# Fitting an antibody to an RNHCP domain-containing protein

How can one binding surface satisfy greasy side chains, polar amides and charges at once? The site considered here, on an RNHCP domain-containing protein from a Nitrospirota bacterium, mixes all three. Burying nonpolar surface generally helps, but a polar group stripped of water needs a new partner.

Target sequence: MPTIKSGAFVQQCFSSHPLSLNLKTVTPPDRVVMACANCDMRHRLTWRSVITPSGEGTREGADDFGKCVIAHPAEVRISMVDVMNDAVKVRCGECRRTYTFDVSAFETYRKKG

Starting antibody Fv: VH: QVQLVQSGAEVKKPGSSVKVSCKASGGTLLYSLVSWVRQAPGQGLEWMGWISLFTRATNYAQKFQGRVIITADESSNTAYMELNSLKSEDTAVYYCAKLDFLEKYSPSGRSYYIRPIWGQGTMVTVSS VL: DIVLTQTPLSLPVSLGDQASISCRSSQSLLRSNGNSNLHWYLQKPGQSPKLLIYKASNRFSGVPDRFSGSGSGTDFTLKISRVEAEDLGVYFCSQLTLSPPTTFGAGTKLELK

The two are predicted to dock like this:
């Protein structure tokens, strides 16, 4: 099963069954893989930046995101996918922090048996 | 060139069901969304739902939830739309559309567009 | 849902007239790359819709240069500089998206006076 360079499929998964779409792997400095339990797909995104609210503005969020994923992985959920705006949002329920990813590449592949 | 050919016109009684087929040639449906849209006489276009063969995902407009079933058969390269419990207001032309999300990656960034290819339409008439 | 409102719904013209059709979106269609995801179609009786303009202002292949699209965000216009007999029919704006629902304007019937 080849890797497909397209954001269409993560968008389809999020639009149809968002609760089946979970973070699987974070690869520093700039990659994350999401898994869809409903369709057996893996979606890899490469980001340019991650931001998070800070005071009345925003700040770099990649370190805080990494710490959230390590400390409370079950609380980290994908809250928005907007491929046409190069954006994905992830919320940590424990920290109540939202991470906004500016995505440079989307890839999809099926889980290997 | 990709072409979508739909099944022929149908006349149905209220309360019955219809299943319209949409067969692609010149390209595969596997990586596309197949969207279903209808148009009642003198009315605008109304989106009904879509299916993705690759992700096995479906999505239905709220108005049709519970009455519409969209399926596909990869081996025959055909998508289907079934509408149940037909009423006279379901009289319409039903279209399938193959939607491709085309992306390019360049030093200037990521660009994309959606290119639809439409079937010829299937008239469904519901009359008592 | 994103609501697309077209005006006018009926546009009587004489051949050679300039025609202008408006489409207004209930939410911005502007994307991070500066494009607006708004498309224009012409549908003649008994035919499927034919794409005229994509991403607000880009003429599709084979579309005469008398057709032009403009606008961004929420307000969009299709113009025909000199109406010909083959231009008569119903014009729809649409936002086609990977996430549901895809929506359409109600249409504008371009017809002879």
């Amino acid at each position: 099963m080849p890797t497909i360079k397209s954001g269409a499929f993560v968008q389809q998964c999020f639009s149809s069954h968002p609760l089946s779409l979970n973070l699987k792997t974070v690869t520093p400095p700039d990659r994350v893989v999401m898994a869809c339990a409903n369709c057996d797909m893996r979606h890899r995104l490469t980001w340019r930046s991650v931001i998070t609210p800070s005071g009345e503005g925003t700040r770099e969020g990649a370190d805080d995101f990494g710490k959230c994923v390590i400390a409370h992985p079950a609380e980290v959920r994908i809250s928005m996918v907007d491929v046409m705006n190069d954006a994905v949002k992830v919320r940590c329920g424990e920290c109540r922090r939202t991470y906004t990813f500016d995505v440079s590449a989307f890839e999809t592949y099926r889980k290997k048996g | 060139q990709v072409q979508l050919v739909q099944s022929g016109a149908e006349v149905k009684k209220p309360g019955s069901s219809v299943k319209v087929s949409c067969k692609a040639s010149g390209g595969t449906l596997l990586y596309s969304l197949v969207s279903w849209v209808r148009q009642a006489p003198g009315q605008g276009l109304e989106w009904m739902g879509w299916i993705s063969l690759f992700t096995r995902a479906t999505n239905y407009a709220q108005k049709f939830q519970g009455r519409v079933i969209i399926t596909a058969d990869e081996s025959s390269n055909t998508a289907y739309m079934e509408l149940n419990s037909l009423k006279s207001e379901d009289t319409a032309v039903y279209y399938c559309a193959k939607l491709d999300f085309l992306e390019k990656y360049s030093p200037s960034g990521r660009s994309y567009y959606i290119r639809p290819i439409w079937g010829q339409g299937t008239m469904v008439t519901v009359s008592s | 849902d994103i609501v697309l409102t077209q005006t006018p719904l009926s546009l009587p013209v004489s051949l050679g007239d300039q025609a202008s059709i408006s489409c207004r979106s209930s939410q911005s269609l502007l994307r991070s790359n500066g494009n607006s995801n708004l498309h224009w179609y012409l549908q003649k009786p008994g035919q499927s819709p034919k794409l005229l303009i994509y991403k607000a202002s880009n003429r599709f292949s084979g579309v005469p240069d008398r057709f032009s699209g403009s606008g961004s965000g929420t307000d969009f216009t299709l113009k025909i500089s000199r109406v010909e007999a083959e231009d008569l029919g119903v014009y729809f704006c649409s936002q086609l998206t990977l996430s549901p629902p895809t929506t359409f304007g109600a249409g504008t019937k371009l017809e002879l006076k």

Residues are numbered sequentially along each chain, not by an antibody convention. All structures and outcomes here are computed, and none has been tested experimentally.

## Heavy-chain Tyr31→Pro, Thr58→Tyr and Tyr112→Phe

In the starting design, heavy-chain Tyr31 rests on target Ile4, the Thr58 backbone hydrogen-bonds to target Ser16, and Tyr112 contacts target Met84 and bonds to its backbone. What happens if they become proline, tyrosine and phenylalanine?

Result: The variant is predicted to weaken binding and is set aside. It yields no reliable bound structure, so neither the lost hydroxyl nor any other change can be singled out.

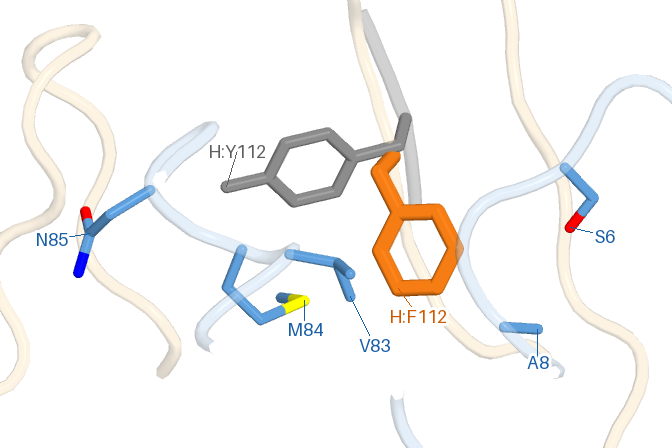
Heavy-chain Tyr112→Phe near target Ala8, Val83 and Met84, with the old side chain gray, the new one orange and target residues blue. These views use one predicted model apiece and draw its polar contacts as dashes; the text follows the consensus of the predictions, so the two can differ.

## Heavy-chain Thr55→Val and Phe101→Leu

Heavy-chain Thr55, in CDR-H2, sits against target Phe9, Gln12, Cys13 and Cys39 and hydrogen-bonds to Gln12. Phe101, in CDR-H3, covers target Ala8, Val83 and Met84. How do valine and leucine compare?

Result: The calculation favors the pair, which is carried forward. Val55 keeps the same neighbors without the hydrogen bond, while Leu101 retains only Met84. A methyl may suit the largely nonpolar pocket better than a hydroxyl, though neither mutation is tested alone.

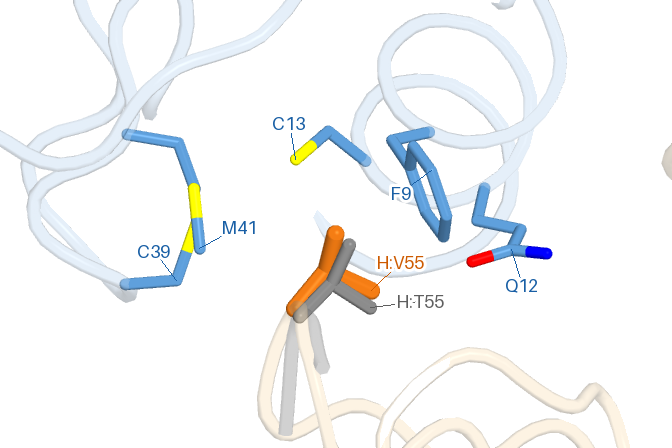
Heavy-chain Thr55→Val among target Phe9, Gln12, Cys13 and Cys39.

## Heavy-chain Ala57→Gly

Heavy-chain Ala57 only grazes target Ser16 and His17. Does removing its methyl matter?

Result: Glycine is predicted to strengthen binding and joins the best design so far. It remains peripheral, but heavy-chain Trp50 gains contact with target Ser15, and Val55 with target His17, while some hydrogen bonds disappear. Glycine's backbone freedom may let the loop settle differently.

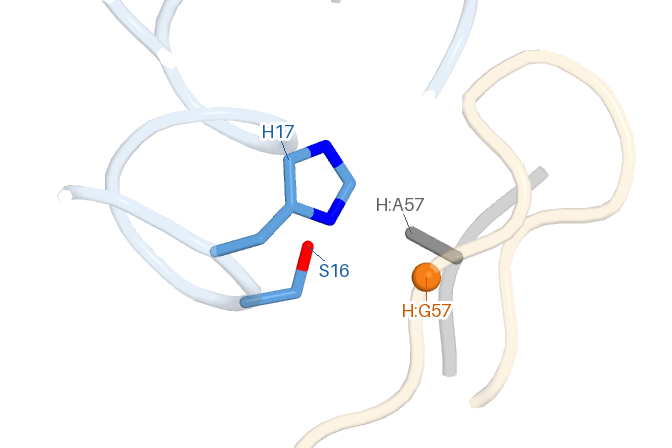
Heavy-chain Ala57→Gly beside target Ser16 and His17.

## Heavy-chain Thr58→Ile

Next door, heavy-chain Thr58 now just brushes target Ser16. What would a larger, nonpolar side chain do?

Result: Isoleucine is predicted to be tolerated, with no clear gain, so threonine stays. Ile58 is equally distant, suggesting that this side chain contributes little to the interface.

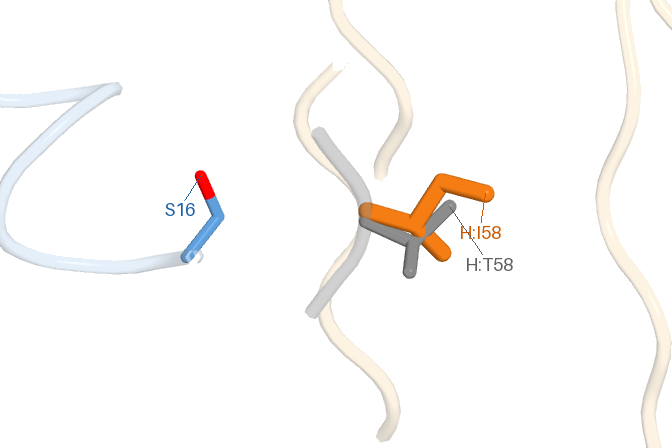
Heavy-chain Thr58→Ile near target Ser16.

## Heavy-chain Val55→Met

Heavy-chain Val55 nestles among target Phe9, Gln12, Cys13, His17 and Cys39, its backbone bonded to target Asn38. How does the longer methionine fare?

Result: The mutation is computed to be strongly unfavorable and is dropped. Met55 reaches target Met41 but loses Gln12, His17 and the Asn38 bond, and heavy-chain Trp50 stops packing against target Gln12 and Ser15. The pocket seems to prefer the short, branched shape that valine and threonine share.

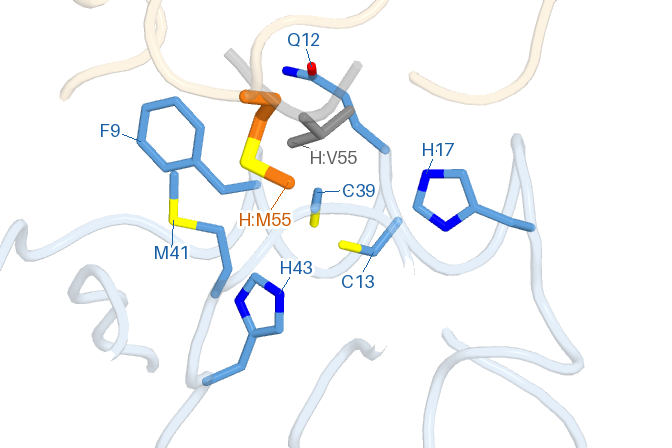
Heavy-chain Val55→Met with target Phe9, Cys13, Cys39 and Met41.

## Light-chain Arg31→Asn, Asn37→Thr and Thr97→Ala

Light-chain Arg31 forms a salt bridge with target Asp82 and lies across target Met84 and Asn85. Asn37 also contacts Met84, which Thr97 scarcely reaches. What follows from asparagine, threonine and alanine here?

Result: The combination is predicted to be severely damaging and is not kept. Asn31 hydrogen-bonds to Asn85 but gives up Asp82 and Met84, Thr37 makes no lasting contact, and Ala97 stays marginal. Losing the salt bridge and uncovering Met84 are plausible causes, inseparable in this variant.

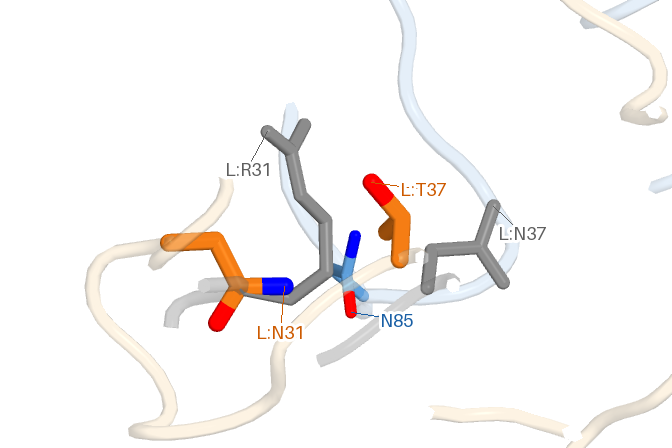
Light-chain Arg31→Asn and Asn37→Thr with target Asn85, the earlier binder superimposed on the new pose.

## Heavy-chain Thr58→Ile and Leu102→Arg

Heavy-chain Thr58 skims target Ser16, and Leu102 has no consistent partner on the target. What if isoleucine at 58 comes with arginine at 102?

Result: Predicted binding is essentially unchanged, and neither mutation is adopted. Arg102 reaches target Ile4, while Ile58 stays at the fringe. Since Ile58 alone is also neutral, the new contact appears to add little.

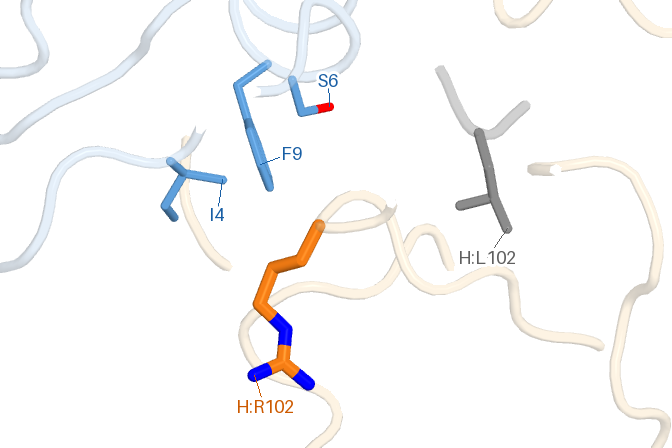
Heavy-chain Leu102→Arg with target Ile4, Ser6 and Phe9, the earlier binder overlaid on the new pose.

## Heavy-chain Leu102→Arg with light-chain Ser32→Tyr and Asn37→Tyr

Heavy-chain Leu102 lacks a steady contact. In CDR-L1, light-chain Ser32 touches target Asn85 and bonds to it through its own backbone, while Asn37 meets target Met84. How does the arginine perform alongside two tyrosines?

Result: This variant is predicted to be advantageous and becomes the best design so far. Arg102 now lies on target Phe9, and the tyrosines preserve their predecessors' contacts. Their rings may cover Met84 and Asn85 more fully. Arginine's earlier neutrality points toward them, but its partner has changed, so credit remains shared.

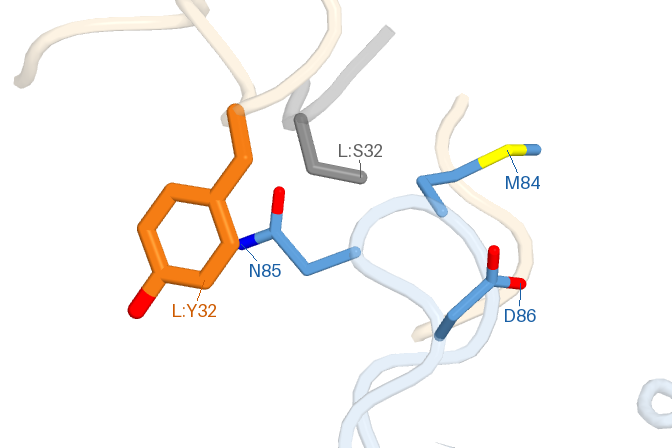
Light-chain Ser32→Tyr beside target Met84, Asn85 and Asp86.

## Light-chain Arg31→Ala and Tyr32→Asn

Light-chain Arg31 pairs with target Asp82 and spans target Met84 and Asn85, while Tyr32 leans on Asn85. Can alanine and asparagine do their jobs?

Result: The calculation disfavors the pair, and it is discarded. Ala31 touches only Met84. Asn32 keeps its contacts and adds a hydrogen bond to the Asn85 backbone, which apparently cannot offset losing the salt bridge, the ring or both.

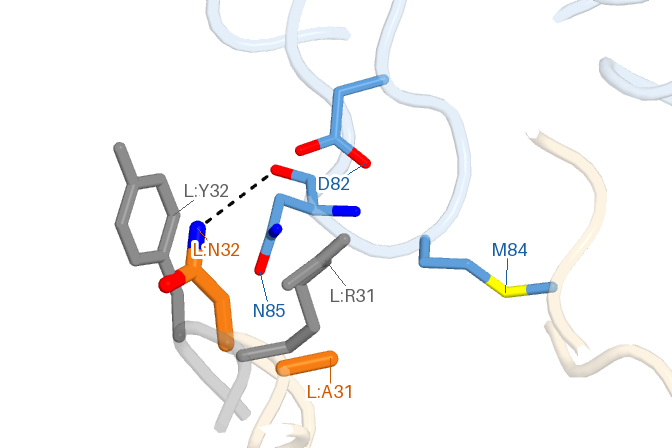
Light-chain Arg31→Ala and Tyr32→Asn with target Asp82, Met84 and Asn85.

## Heavy-chain Leu101→Tyr

Heavy-chain Leu101 now fits against target Ala8 and Phe9, with a backbone hydrogen bond to target Ser6. What does tyrosine do here?

Result: It is predicted to weaken binding sharply, so leucine stays. Tyr101 retains only Ala8, and nearby heavy-chain Glu103 loses its hold on target Lys5. The ring may be too bulky for this arrangement, consistent with phenylalanine's earlier replacement in a favored pair.

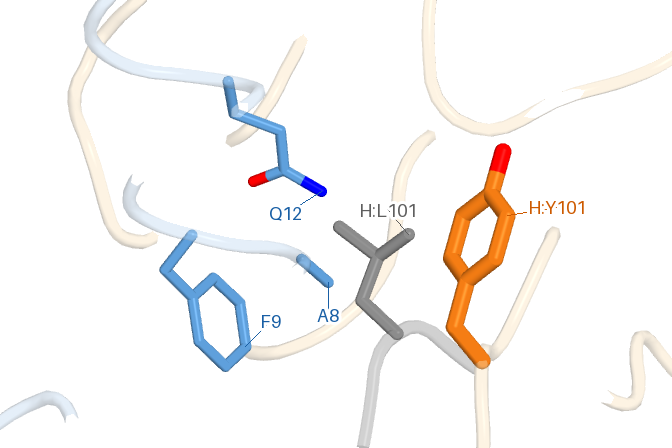
Heavy-chain Leu101→Tyr near target Ala8, Phe9 and Gln12.

## Light-chain Leu98→Gln

In CDR-L3, light-chain Leu98 contacts target Val83 and Met84, and its backbone bonds to target Gln12. Is glutamine, similar in size but polar, a substitute?

Result: The calculation strongly disfavors it, and leucine is retained. Gln98 touches target Ala8 and Met84 but loses Val83 and the Gln12 bond. An amide probably pays for shedding water among these nonpolar neighbors.

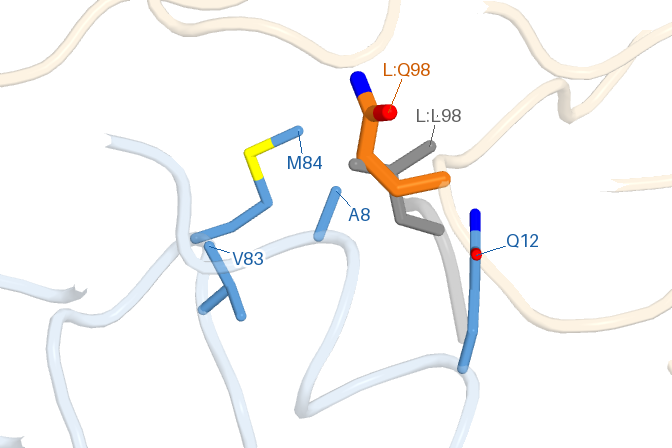
Light-chain Leu98→Gln with target Ala8, Gln12, Val83 and Met84.

## Heavy-chain Tyr112→Met

Heavy-chain Tyr112 lies over target Val83 and Met84 and hydrogen-bonds to the backbone of target Gly7. How does flexible methionine compare?

Result: The change is computed to be unfavorable and is not adopted. Met112 holds only Met84, and heavy-chain Glu103 loses contacts with target Lys5 and Ser6. Tyrosine's ring and hydroxyl likely help brace the loop between these parts of the target.

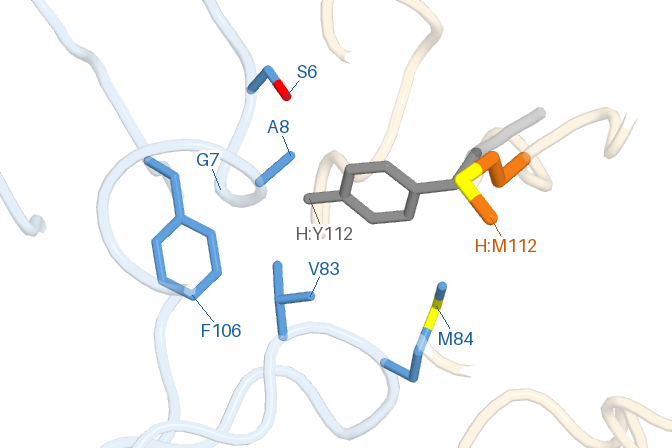
Heavy-chain Tyr112→Met with target Gly7, Val83 and Met84.

## Heavy-chain Arg56→Trp

Heavy-chain Arg56 sits near target Arg110, another positive charge. What happens with uncharged tryptophan?

Result: The mutation is predicted to be highly damaging, with no dependable bound structure, and arginine stays. The current contacts do not explain this. Tryptophan may not fit, or the charge may matter, since Arg56 pairs with target Asp40 in the starting design.

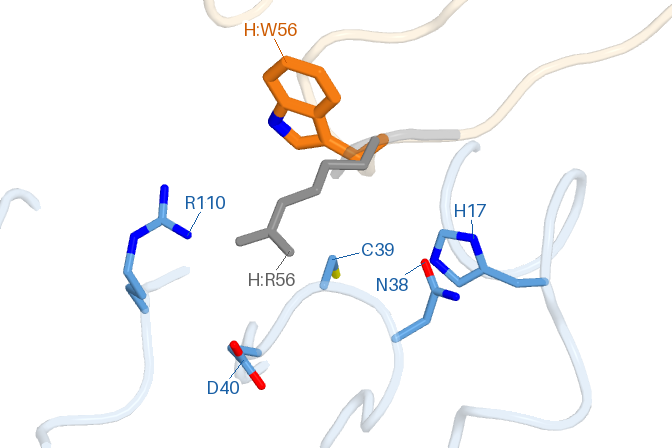
Heavy-chain Arg56→Trp near target Cys39, Asp40 and Arg110, the variant superimposed on the earlier design's pose.

## Heavy-chain Leu33→Pro

In CDR-H1, heavy-chain Leu33 presses against target Gln12. What is the effect of proline?

Result: Predicted binding weakens greatly, and the variant is dropped. No trustworthy bound structure emerges, so the cause is uncertain. Proline restricts the backbone and lacks its amide hydrogen, which could distort the loop.

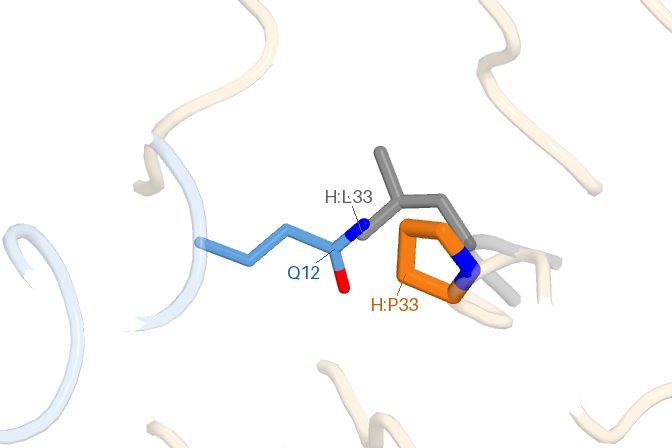
Heavy-chain Leu33→Pro beside target Gln12.

## Light-chain Arg31→Met

Light-chain Arg31 offers a charge to target Asp82 and a long side chain to target Met84 and Asn85. How does methionine, long but neutral, behave?

Result: It is computed to be unfavorable, so arginine remains. Met31 keeps Met84 and Asn85 but loses Asp82. This single mutation suggests that the salt bridge matters, in line with the asparagine and alanine variants.

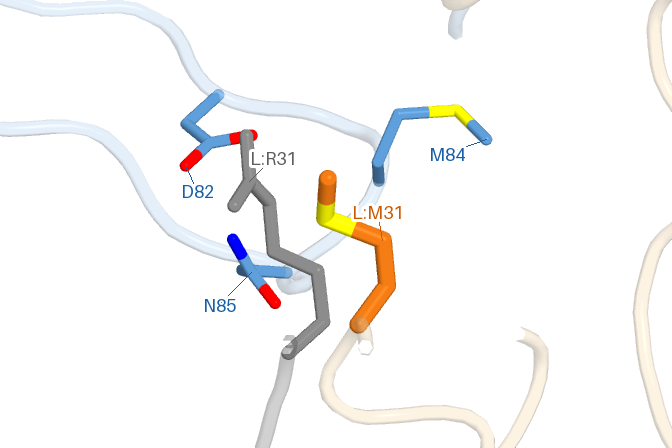
Light-chain Arg31→Met with target Asp82, Met84 and Asn85.

## Heavy-chain Arg102→Phe and light-chain Pro100→Leu

Heavy-chain Arg102 rests on target Phe9, and light-chain Pro100 on target Ser15. What do phenylalanine and leucine bring?

Result: The pair is predicted to weaken binding greatly and is discarded. Neither new residue keeps a stable contact, and heavy-chain Asn59 loses its packing against target Ser15 and Ser16. Removing proline may reshape CDR-L3, but either mutation could be responsible.

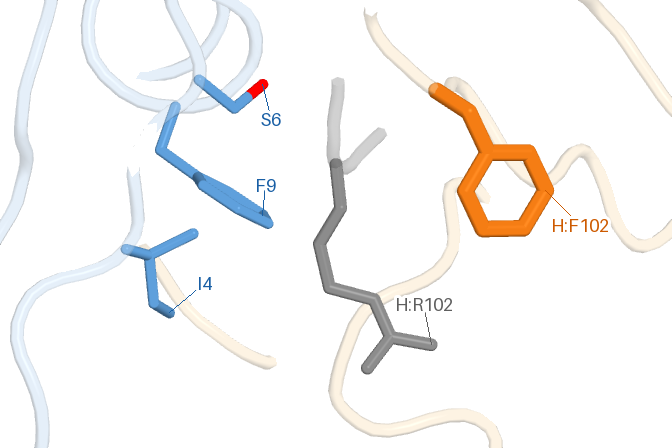
Heavy-chain Arg102→Phe near target Ile4, Ser6 and Phe9.

## The best design

The best design overall carries heavy-chain Thr55→Val, Ala57→Gly, Phe101→Leu and Leu102→Arg, with light-chain Ser32→Tyr and Asn37→Tyr. The calculation strongly favors it over the start and models its interface with confidence.

Final sequence: VH: QVQLVQSGAEVKKPGSSVKVSCKASGGTLLYSLVSWVRQAPGQGLEWMGWISLFVRGTNYAQKFQGRVIITADESSNTAYMELNSLKSEDTAVYYCAKLDLREKYSPSGRSYYIRPIWGQGTMVTVSS VL: DIVLTQTPLSLPVSLGDQASISCRSSQSLLRYNGNSYLHWYLQKPGQSPKLLIYKASNRFSGVPDRFSGSGSGTDFTLKISRVEAEDLGVYFCSQLTLSPPTTFGAGTKLELK

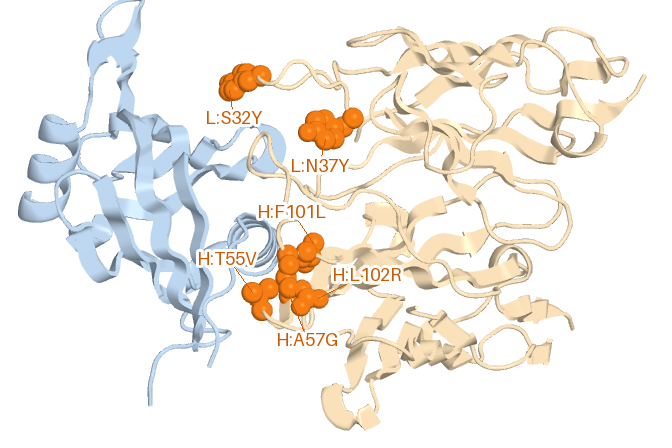
The final complex, with the target pale blue, the binder pale orange and side chains that differ from the start as orange spheres.

## What this target wants from a binder

Around target Phe9, the predictions favor compact nonpolar side chains: valine at heavy-chain 55, in the pocket with target Cys13 and Cys39, and leucine at heavy-chain 101. Glycine is preferred to alanine at heavy-chain 57. Heavy-chain Leu33 and Trp50 flank target Gln12, and Phe54 covers target Ile4, Phe9 and Met41, though Trp50 and Phe54 are never varied.

Around target Val83 and Met84, they favor leucine at light-chain 98 and tyrosine at heavy-chain 112, with light-chain Arg31 supplying a positive charge to target Asp82. Light-chain Tyr32 and Tyr37 and heavy-chain Arg102 are supported only as a group.

The predictions argue against methionine at heavy-chain 55, tyrosine at 101, tryptophan at 56 and proline at 33, and against a polar amide at light-chain 98. Heavy-chain Arg102 and light-chain Pro100 are best left in place, while heavy-chain 58 accepts threonine or isoleucine. Overall, the calculation favors side chains matched in shape and polarity to their neighbors over added bulk.